Substitutions in a minibinder against a Caryophanon DUF2187 protein

The surface that this 88-residue helical minibinder covers on its target, a DUF2187 domain-containing protein from Caryophanon, is mostly strands and loops, with a mix of nonpolar, polar and charged side chains. All structures and binding changes described here are computed, not measured.

Target sequence: MVKAAVGDHITFTRFNLDLAGTVQKLYDNSVLVELTEDSFKLVMHEIPNEMTVVNHRNYKIVEQMDKAV

Starting binder sequence: MSSSNKKLIKILRKMIKVSEKIKKKPTKKDKKELKKLVKQFKKIAKNSSEEIKLYGQILKSLIKIGVGDADDHIGFAKDIIKELEAQN

The predicted pose of the binder on its target:
Amino acid sequence: MVKAAVGDHITFTRFNLDLAGTVQKLYDNSVLVELTEDSFKLVMHEIPNEMTVVNHRNYKIVEQMDKAV
Amino acid sequence: MSSSNKKLIKILRKMIKVSEKIKKKPTKKDKKELKKLVKQFKKIAKNSSEEIKLYGQILKSLIKIGVGDADDHIGFAKDIIKELEAQN
């Protein structure tokens, strides 16, 4: 299991929706994530702000260099 | 450790215990108790740092996800305990 670092872009499923955000802080069990604007718009009726937490088992890291070769 | 942090840690430990019960067998009683514990956390957090207020908001949102993936709020409750213990 590869843990994300601060600044990484991640995706995860919540509320039966595919959400994305940027890692703001690491904890032992989870990451603090700031949701993208588009993801927050999808869930803003359920959560009061764009910050949430995702267990390390429940997200995937988006590779920014996964464009080449 | 601050008196406020000690109260928050006690609440978080109770949340973990109740959430583990819900994970094994969901009941309305335990879900109501979990919501009560989040309210207690937020009442103390109201006069606390912005970080602790954020913890309460996130915990509330995570329990709305419900029984299907309790690991998110159980894991976060443990993470908060470590953060609060590290502040003292």

Each round makes one substitution in the parent sequence, meaning the best binder so far.

Q: Round 1 makes D79→Q in helix 4. The aspartate rests against target Y27 and N29 and hydrogen-bonds to the backbone of target D28, N29 and S30 and the side chains of the latter two. Would the variant bind any differently from the parent sequence?

A: Yes, far more weakly, by prediction, so D79 stays. Glutamine keeps only the contact with target Y27 and the bond to D28. The short, charged aspartate probably fits this turn's hydrogen-bond donors as a longer, neutral amide cannot.

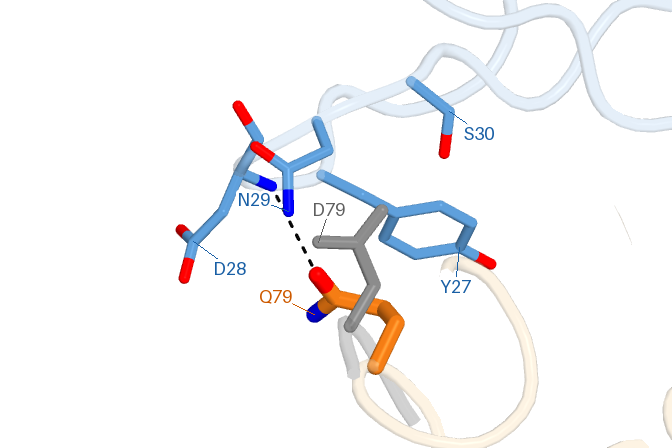
D79→Q beside target Y27, D28, N29 and S30, with the old side chain gray, the new one orange and target residues blue. Throughout, dashed lines are the polar contacts of just the one model drawn; the text counts only contacts that most of the models share.

Q: In helix 3, binder Q57 hydrogen-bonds to target N49. What is the verdict on round 2, Q57→K?

A: Neutral, as computed, and Q57 stays. Lysine only grazes target N49, suggesting that this hydrogen bond is dispensable here.

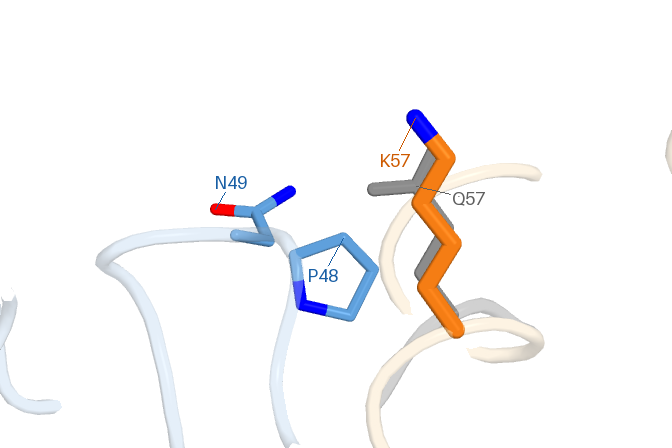
Q57→K with target P48 and N49.

Q: Round 3 makes Q40→K in helix 2, where glutamine has no lasting target contact. Does the variant retain, exceed or fall short of the parent sequence's binding?

A: It is predicted to retain it, and is not adopted. Lysine also stays clear of the target, which likely explains the tolerance.

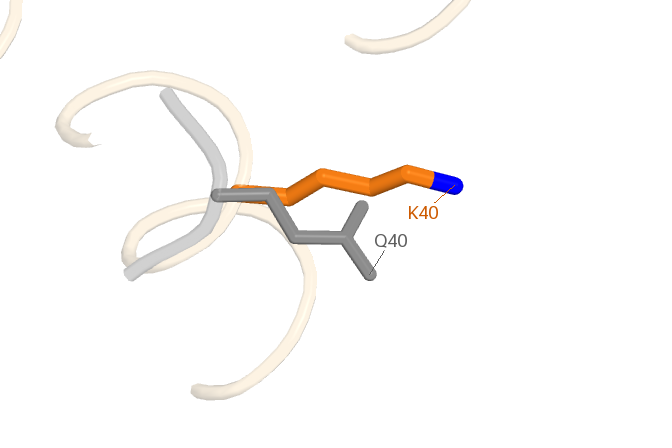
Q40→K, with no target residue near enough to draw.

Q: Binder F76, in helix 4, lies against target Y27 and V53. Is the F76→I variant of round 4 a weaker or stronger partner?

A: Weaker, the prediction suggests, so F76 stays. Isoleucine reaches target V53 but not Y27, and binder D72 loses its links to target R14 and N55. The aromatic ring probably has the reach needed to span both neighbours.

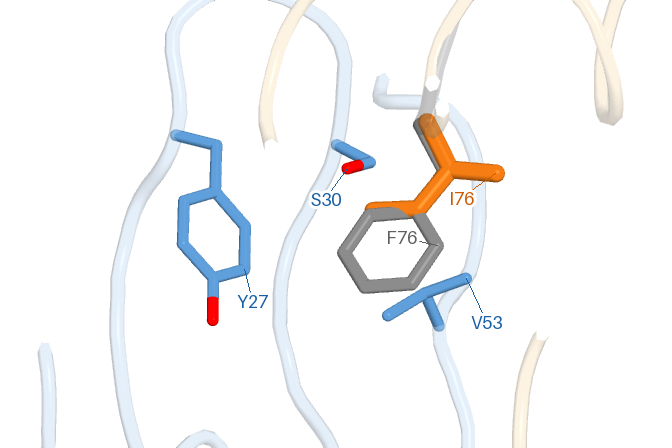
F76→I with target Y27, S30 and V53.

Q: Binder K64, in helix 3, only brushes target E46. Does K64→E in round 5 give better affinity than the parent sequence has?

A: No, predicted affinity is about equal, and K64 stays. Glutamate finds no stable partner, and binder I65 loses contact with target R14. Position 64 seems to contribute little at this stage.

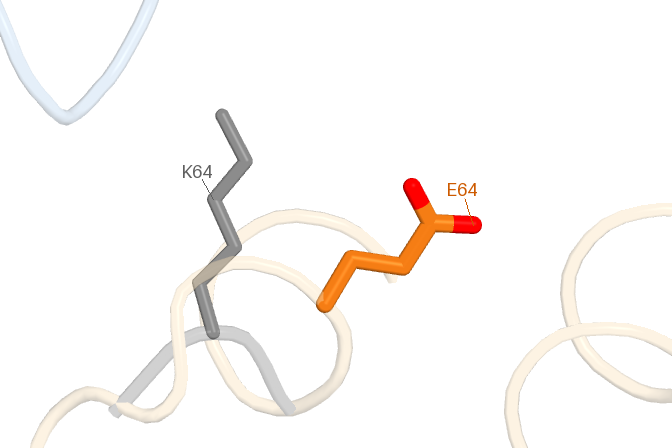
K64→E, with the old binder overlaid on the new pose and no target residue near enough to draw.

Q: Binder L54, in helix 3, lightly touches target N49 and M51. Does L54→A in round 6 improve complementarity at the interface?

A: No, modelled binding is essentially unchanged, and L54 stays. Alanine makes no lasting contact, while binder Q57 loses its bond to target N49 and binder I58 its packing with target T52. These contacts appear to be minor.

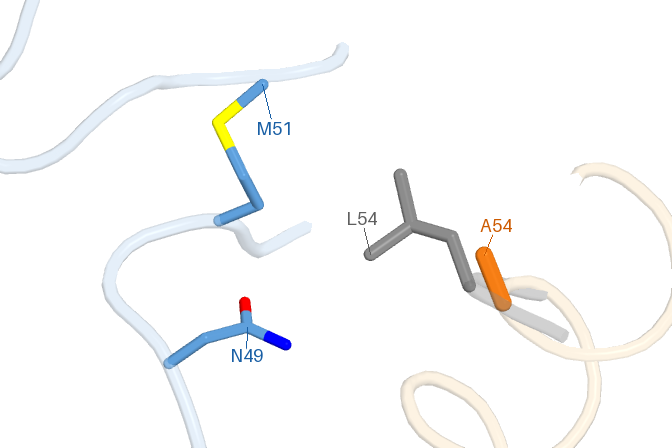
L54→A with target N49 and M51.

Q: Round 7 makes G75→A in helix 4, where glycine just reaches target N29. Would this change how the binder holds the target?

A: Yes, it is predicted to bind more strongly, and A75 enters the parent sequence. Alanine nestles against target N29 and N55. Its methyl group probably fills a small gap, and may also steady the helix.

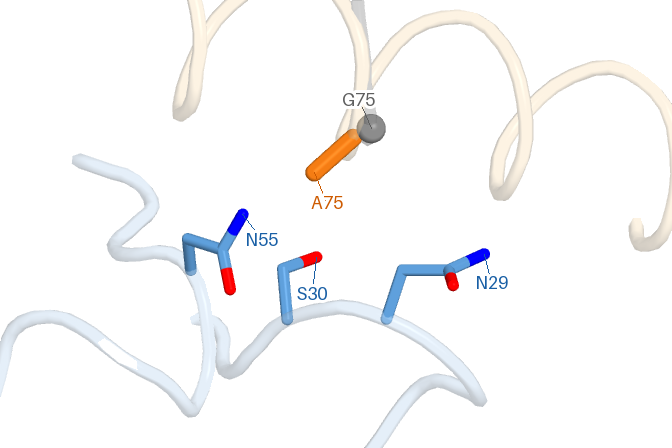
G75→A with target N29, S30 and N55.

Q: Binder I65, in helix 3, sits against target R14 and F15. What is the verdict on round 8, I65→A?

A: Beneficial, by prediction, so the parent sequence now carries A65 and A75. Alanine meets the same target residues, while binder D71 loses its salt bridge to target R57. Less bulk may ease crowding, but the contacts alone do not explain the gain.

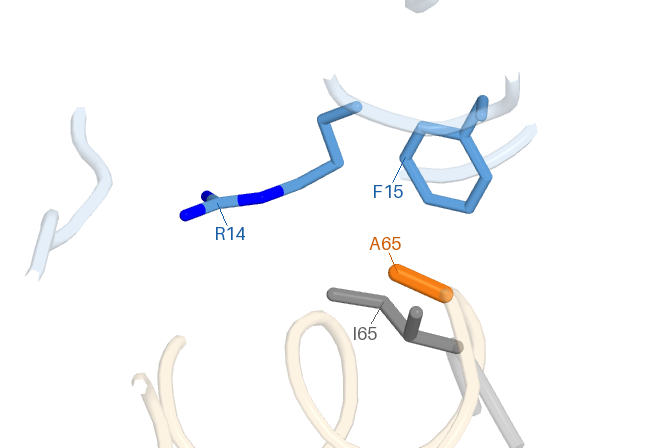
I65→A with target R14 and F15.

Q: Round 9 makes D79→M, replacing the aspartate bonded to the target's D28–S30 turn. Does binding match, exceed or fall short of that of the parent sequence?

A: Predicted binding falls far short, and D79 stays. The variant cannot be placed reliably on the target, so its contacts are unknown. Methionine presumably cannot replace the carboxylate's hydrogen bonds.

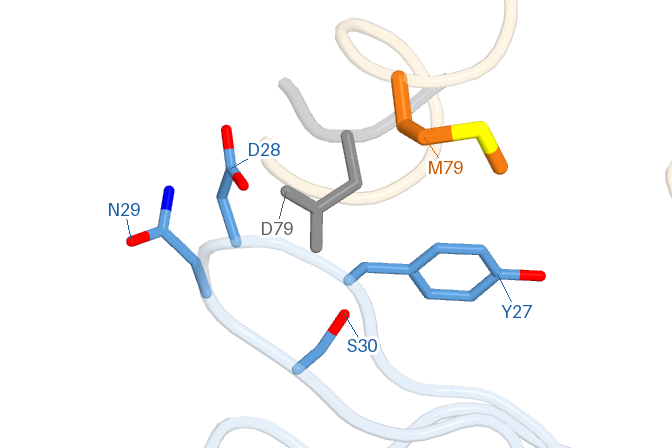
D79→M with target Y27, D28, N29 and S30.

Q: Binder I58, in helix 3, presses on the target strand at M51, T52 and V53. Does I58→D in round 10 make a weaker or stronger partner?

A: Much weaker, as modelled, so I58 stays. Aspartate only skims target L32, N49, M51 and V53. Binder E51 also loses its salt bridge to target K25, and binder K64 a hydrogen bond that the parent sequence now makes to the target's E46 backbone. Burying a charge on this largely nonpolar patch is probably costly.

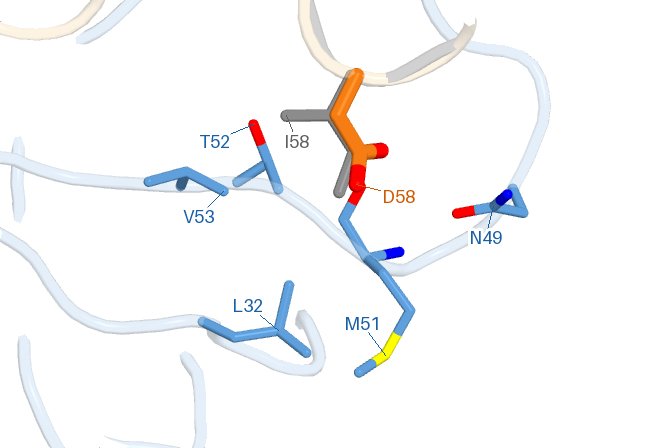
I58→D with target L32, N49, M51, T52 and V53.

Q: Binder I52, in helix 3, has no persistent contact with the target. Does I52→T in round 11 give better affinity?

A: No, computed affinity is poorer, and I52 stays. Threonine makes no such contact either, so the interface offers no explanation. Isoleucine may support the binder's own fold.

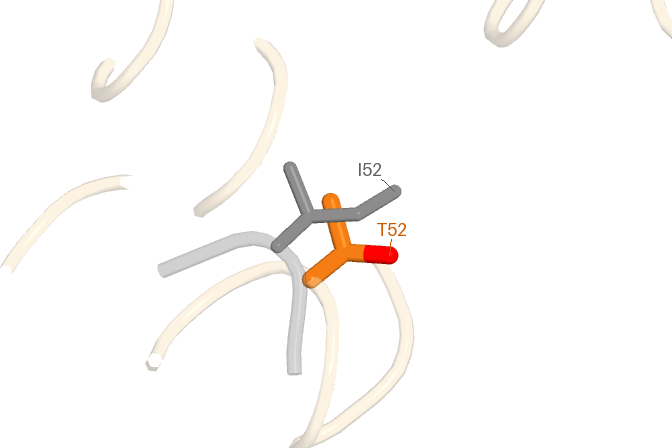
I52→T, with no target residue near enough to draw.

Q: Binder L62, in helix 3, grazes target R14, T52 and V53. Does L62→F in round 12 improve the fit between the surfaces?

A: No, predicted binding worsens, and L62 stays. Phenylalanine settles against target R14 and binder D72 gains contact with target V54, but binder A65 loses target R14 and binder K64 its backbone bond to target E46. Leucine's shape may suit this space better.

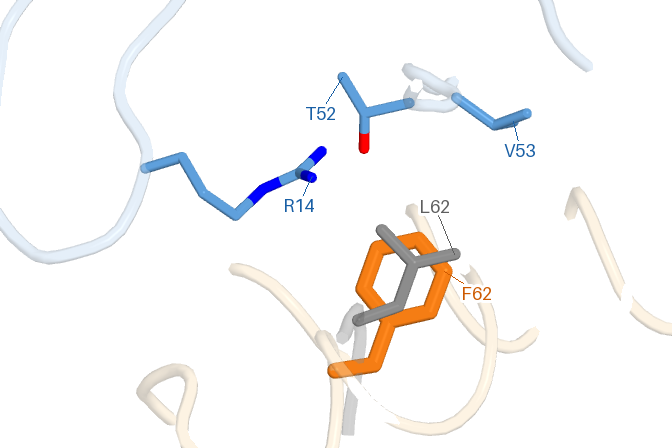
L62→F with target R14, T52 and V53.

Q: Round 13 makes D79→L, where aspartate contacts target Y27 through S30. Would the variant bind differently from the parent sequence?

A: Yes, it is expected to bind far more weakly, so D79 stays. No dependable bound arrangement emerges. Leucine branches like aspartate but its side chain cannot hydrogen-bond, suggesting that shape alone is not enough.

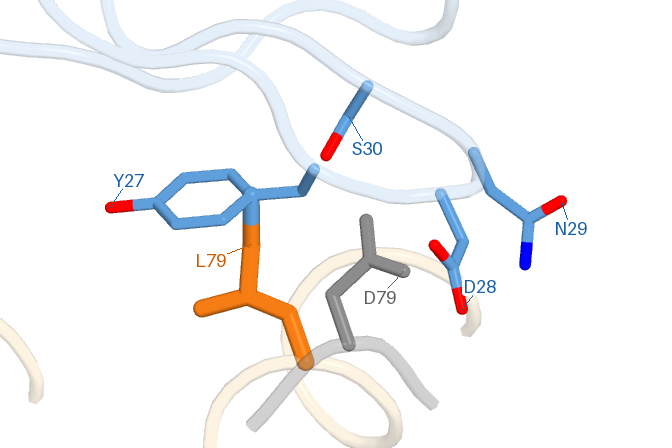
D79→L with target Y27, D28, N29 and S30.

Q: Binder E83, in helix 4, forms a salt bridge with target K25 and leans on target Y27. What is the verdict on round 14, E83→R?

A: Strongly detrimental, as computed, and E83 stays. Arginine still meets target Y27 but puts a positive charge beside target K25, which also loses its bridge to binder E51. Repulsion and the lost bridges likely outweigh new hydrogen bonds from binder D71 to target N55 and N58.

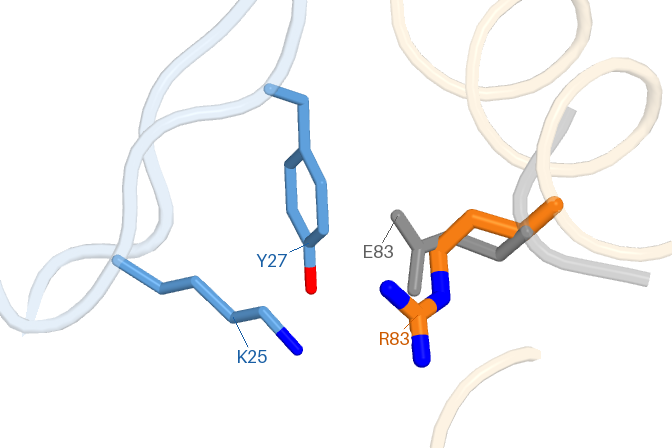
E83→R with target K25 and Y27.

Q: Round 15 makes F76→A, at the ring lying on target Y27 and V53. Does the variant retain, exceed or fall short of the parent sequence's binding?

A: It is predicted to fall short, so F76 stays. Like isoleucine, alanine keeps target V53 and loses Y27, which points to aromatic packing as the shared loss.

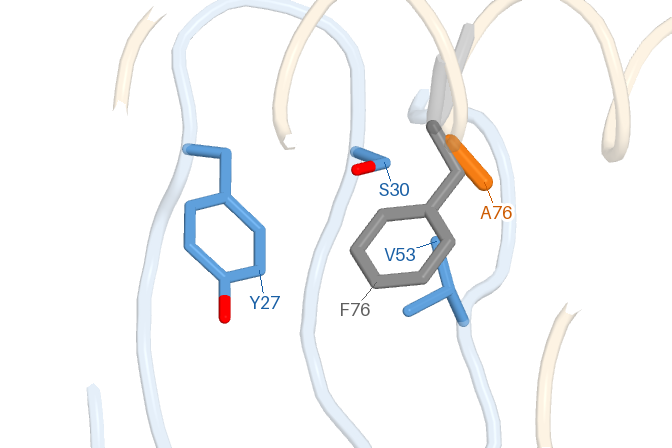
F76→A with target Y27, S30 and V53.

Q: Binder D71, in a loop, now only brushes target N55, R57 and N58. Is the D71→E variant of round 16 a weaker or stronger partner?

A: Far weaker, it appears from the prediction, and D71 stays. Glutamate still brushes target N55 and N58, and so small a change in contacts does not explain the drop. Aspartate might help shape the loop leading into helix 4.

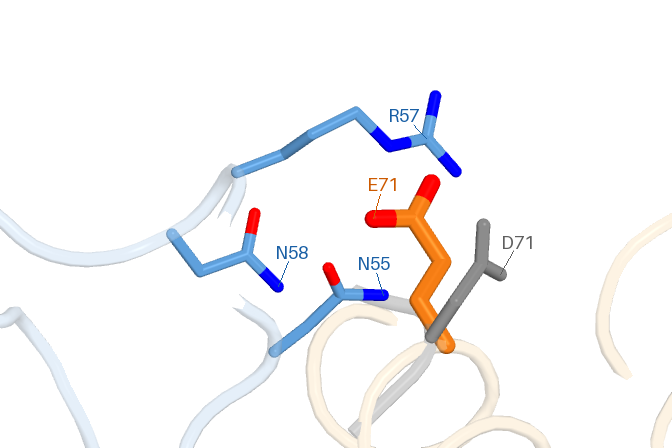
D71→E with target N55, R57 and N58.

Q: Binder Q57 now rests on target P48 as well as bonding to target N49. Does Q57→M in round 17 give better affinity than the parent sequence has?

A: No, modelled affinity is poorer, so Q57 stays. Methionine keeps only a glancing contact with target N49. Since lysine was tolerated without the hydrogen bond, albeit in an earlier parent sequence, the cost may lie in lost polarity or lost packing on target P48.

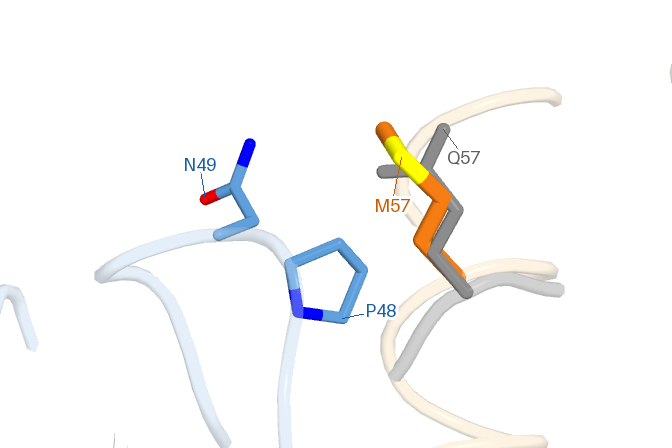
Q57→M with target P48 and N49.

Q: Round 18 makes L62→M, where leucine lightly touches target R14, T52 and V53. Does it improve complementarity?

A: No, computed binding worsens, and L62 stays. Methionine makes the same light contacts, while binder D71 regains its bridge to target R57 and binder D72 meets target V54. The contacts do not account for the decline, though leucine's shape may again matter.

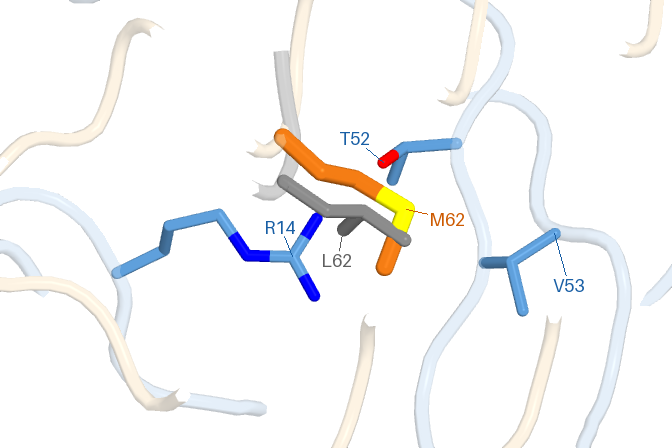
L62→M with target R14, T52 and V53.

The best design is I65→A/G75→A. It is predicted to bind far better than the starting binder, through a confidently modelled interface.

Final binder sequence: MSSSNKKLIKILRKMIKVSEKIKKKPTKKDKKELKKLVKQFKKIAKNSSEEIKLYGQILKSLIKAGVGDADDHIAFAKDIIKELEAQN

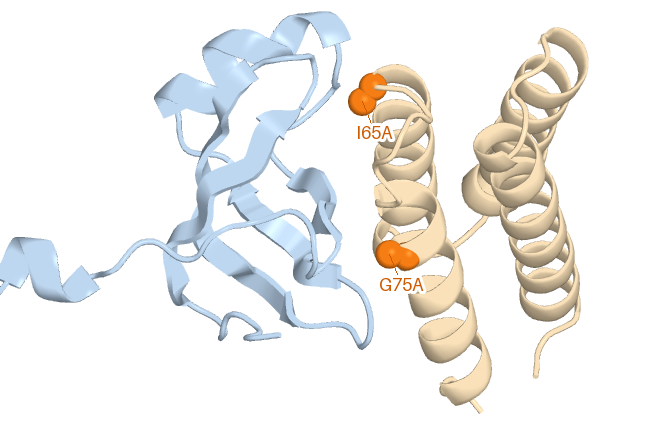
The whole final complex, with the target pale blue, the binder pale orange and the I65→A/G75→A side chains as orange spheres.

Against this target, the predictions favor aspartate at binder position 79 to hydrogen-bond with the target's D28–S30 turn, a nonpolar side chain such as isoleucine at 58 on the target's M51–V53 strand, an acid at 83 facing target K25, and an aromatic ring at 76 spanning target Y27 and V53. They prefer alanine to glycine at 75, beside target N29 and N55, and to isoleucine at 65, beside target R14 and F15. Binder E51, D72 and K82 form modelled salt bridges with target K25, R14 and D28, respectively, but were never varied.

The predictions argue against glutamine or nonpolar side chains at binder position 79, an acid at 58, a positive charge at 83 and removing the ring at 76. They also favor a polar residue at 57 and keeping binder I52, L62 and especially D71, although these three touch the target little or not at all.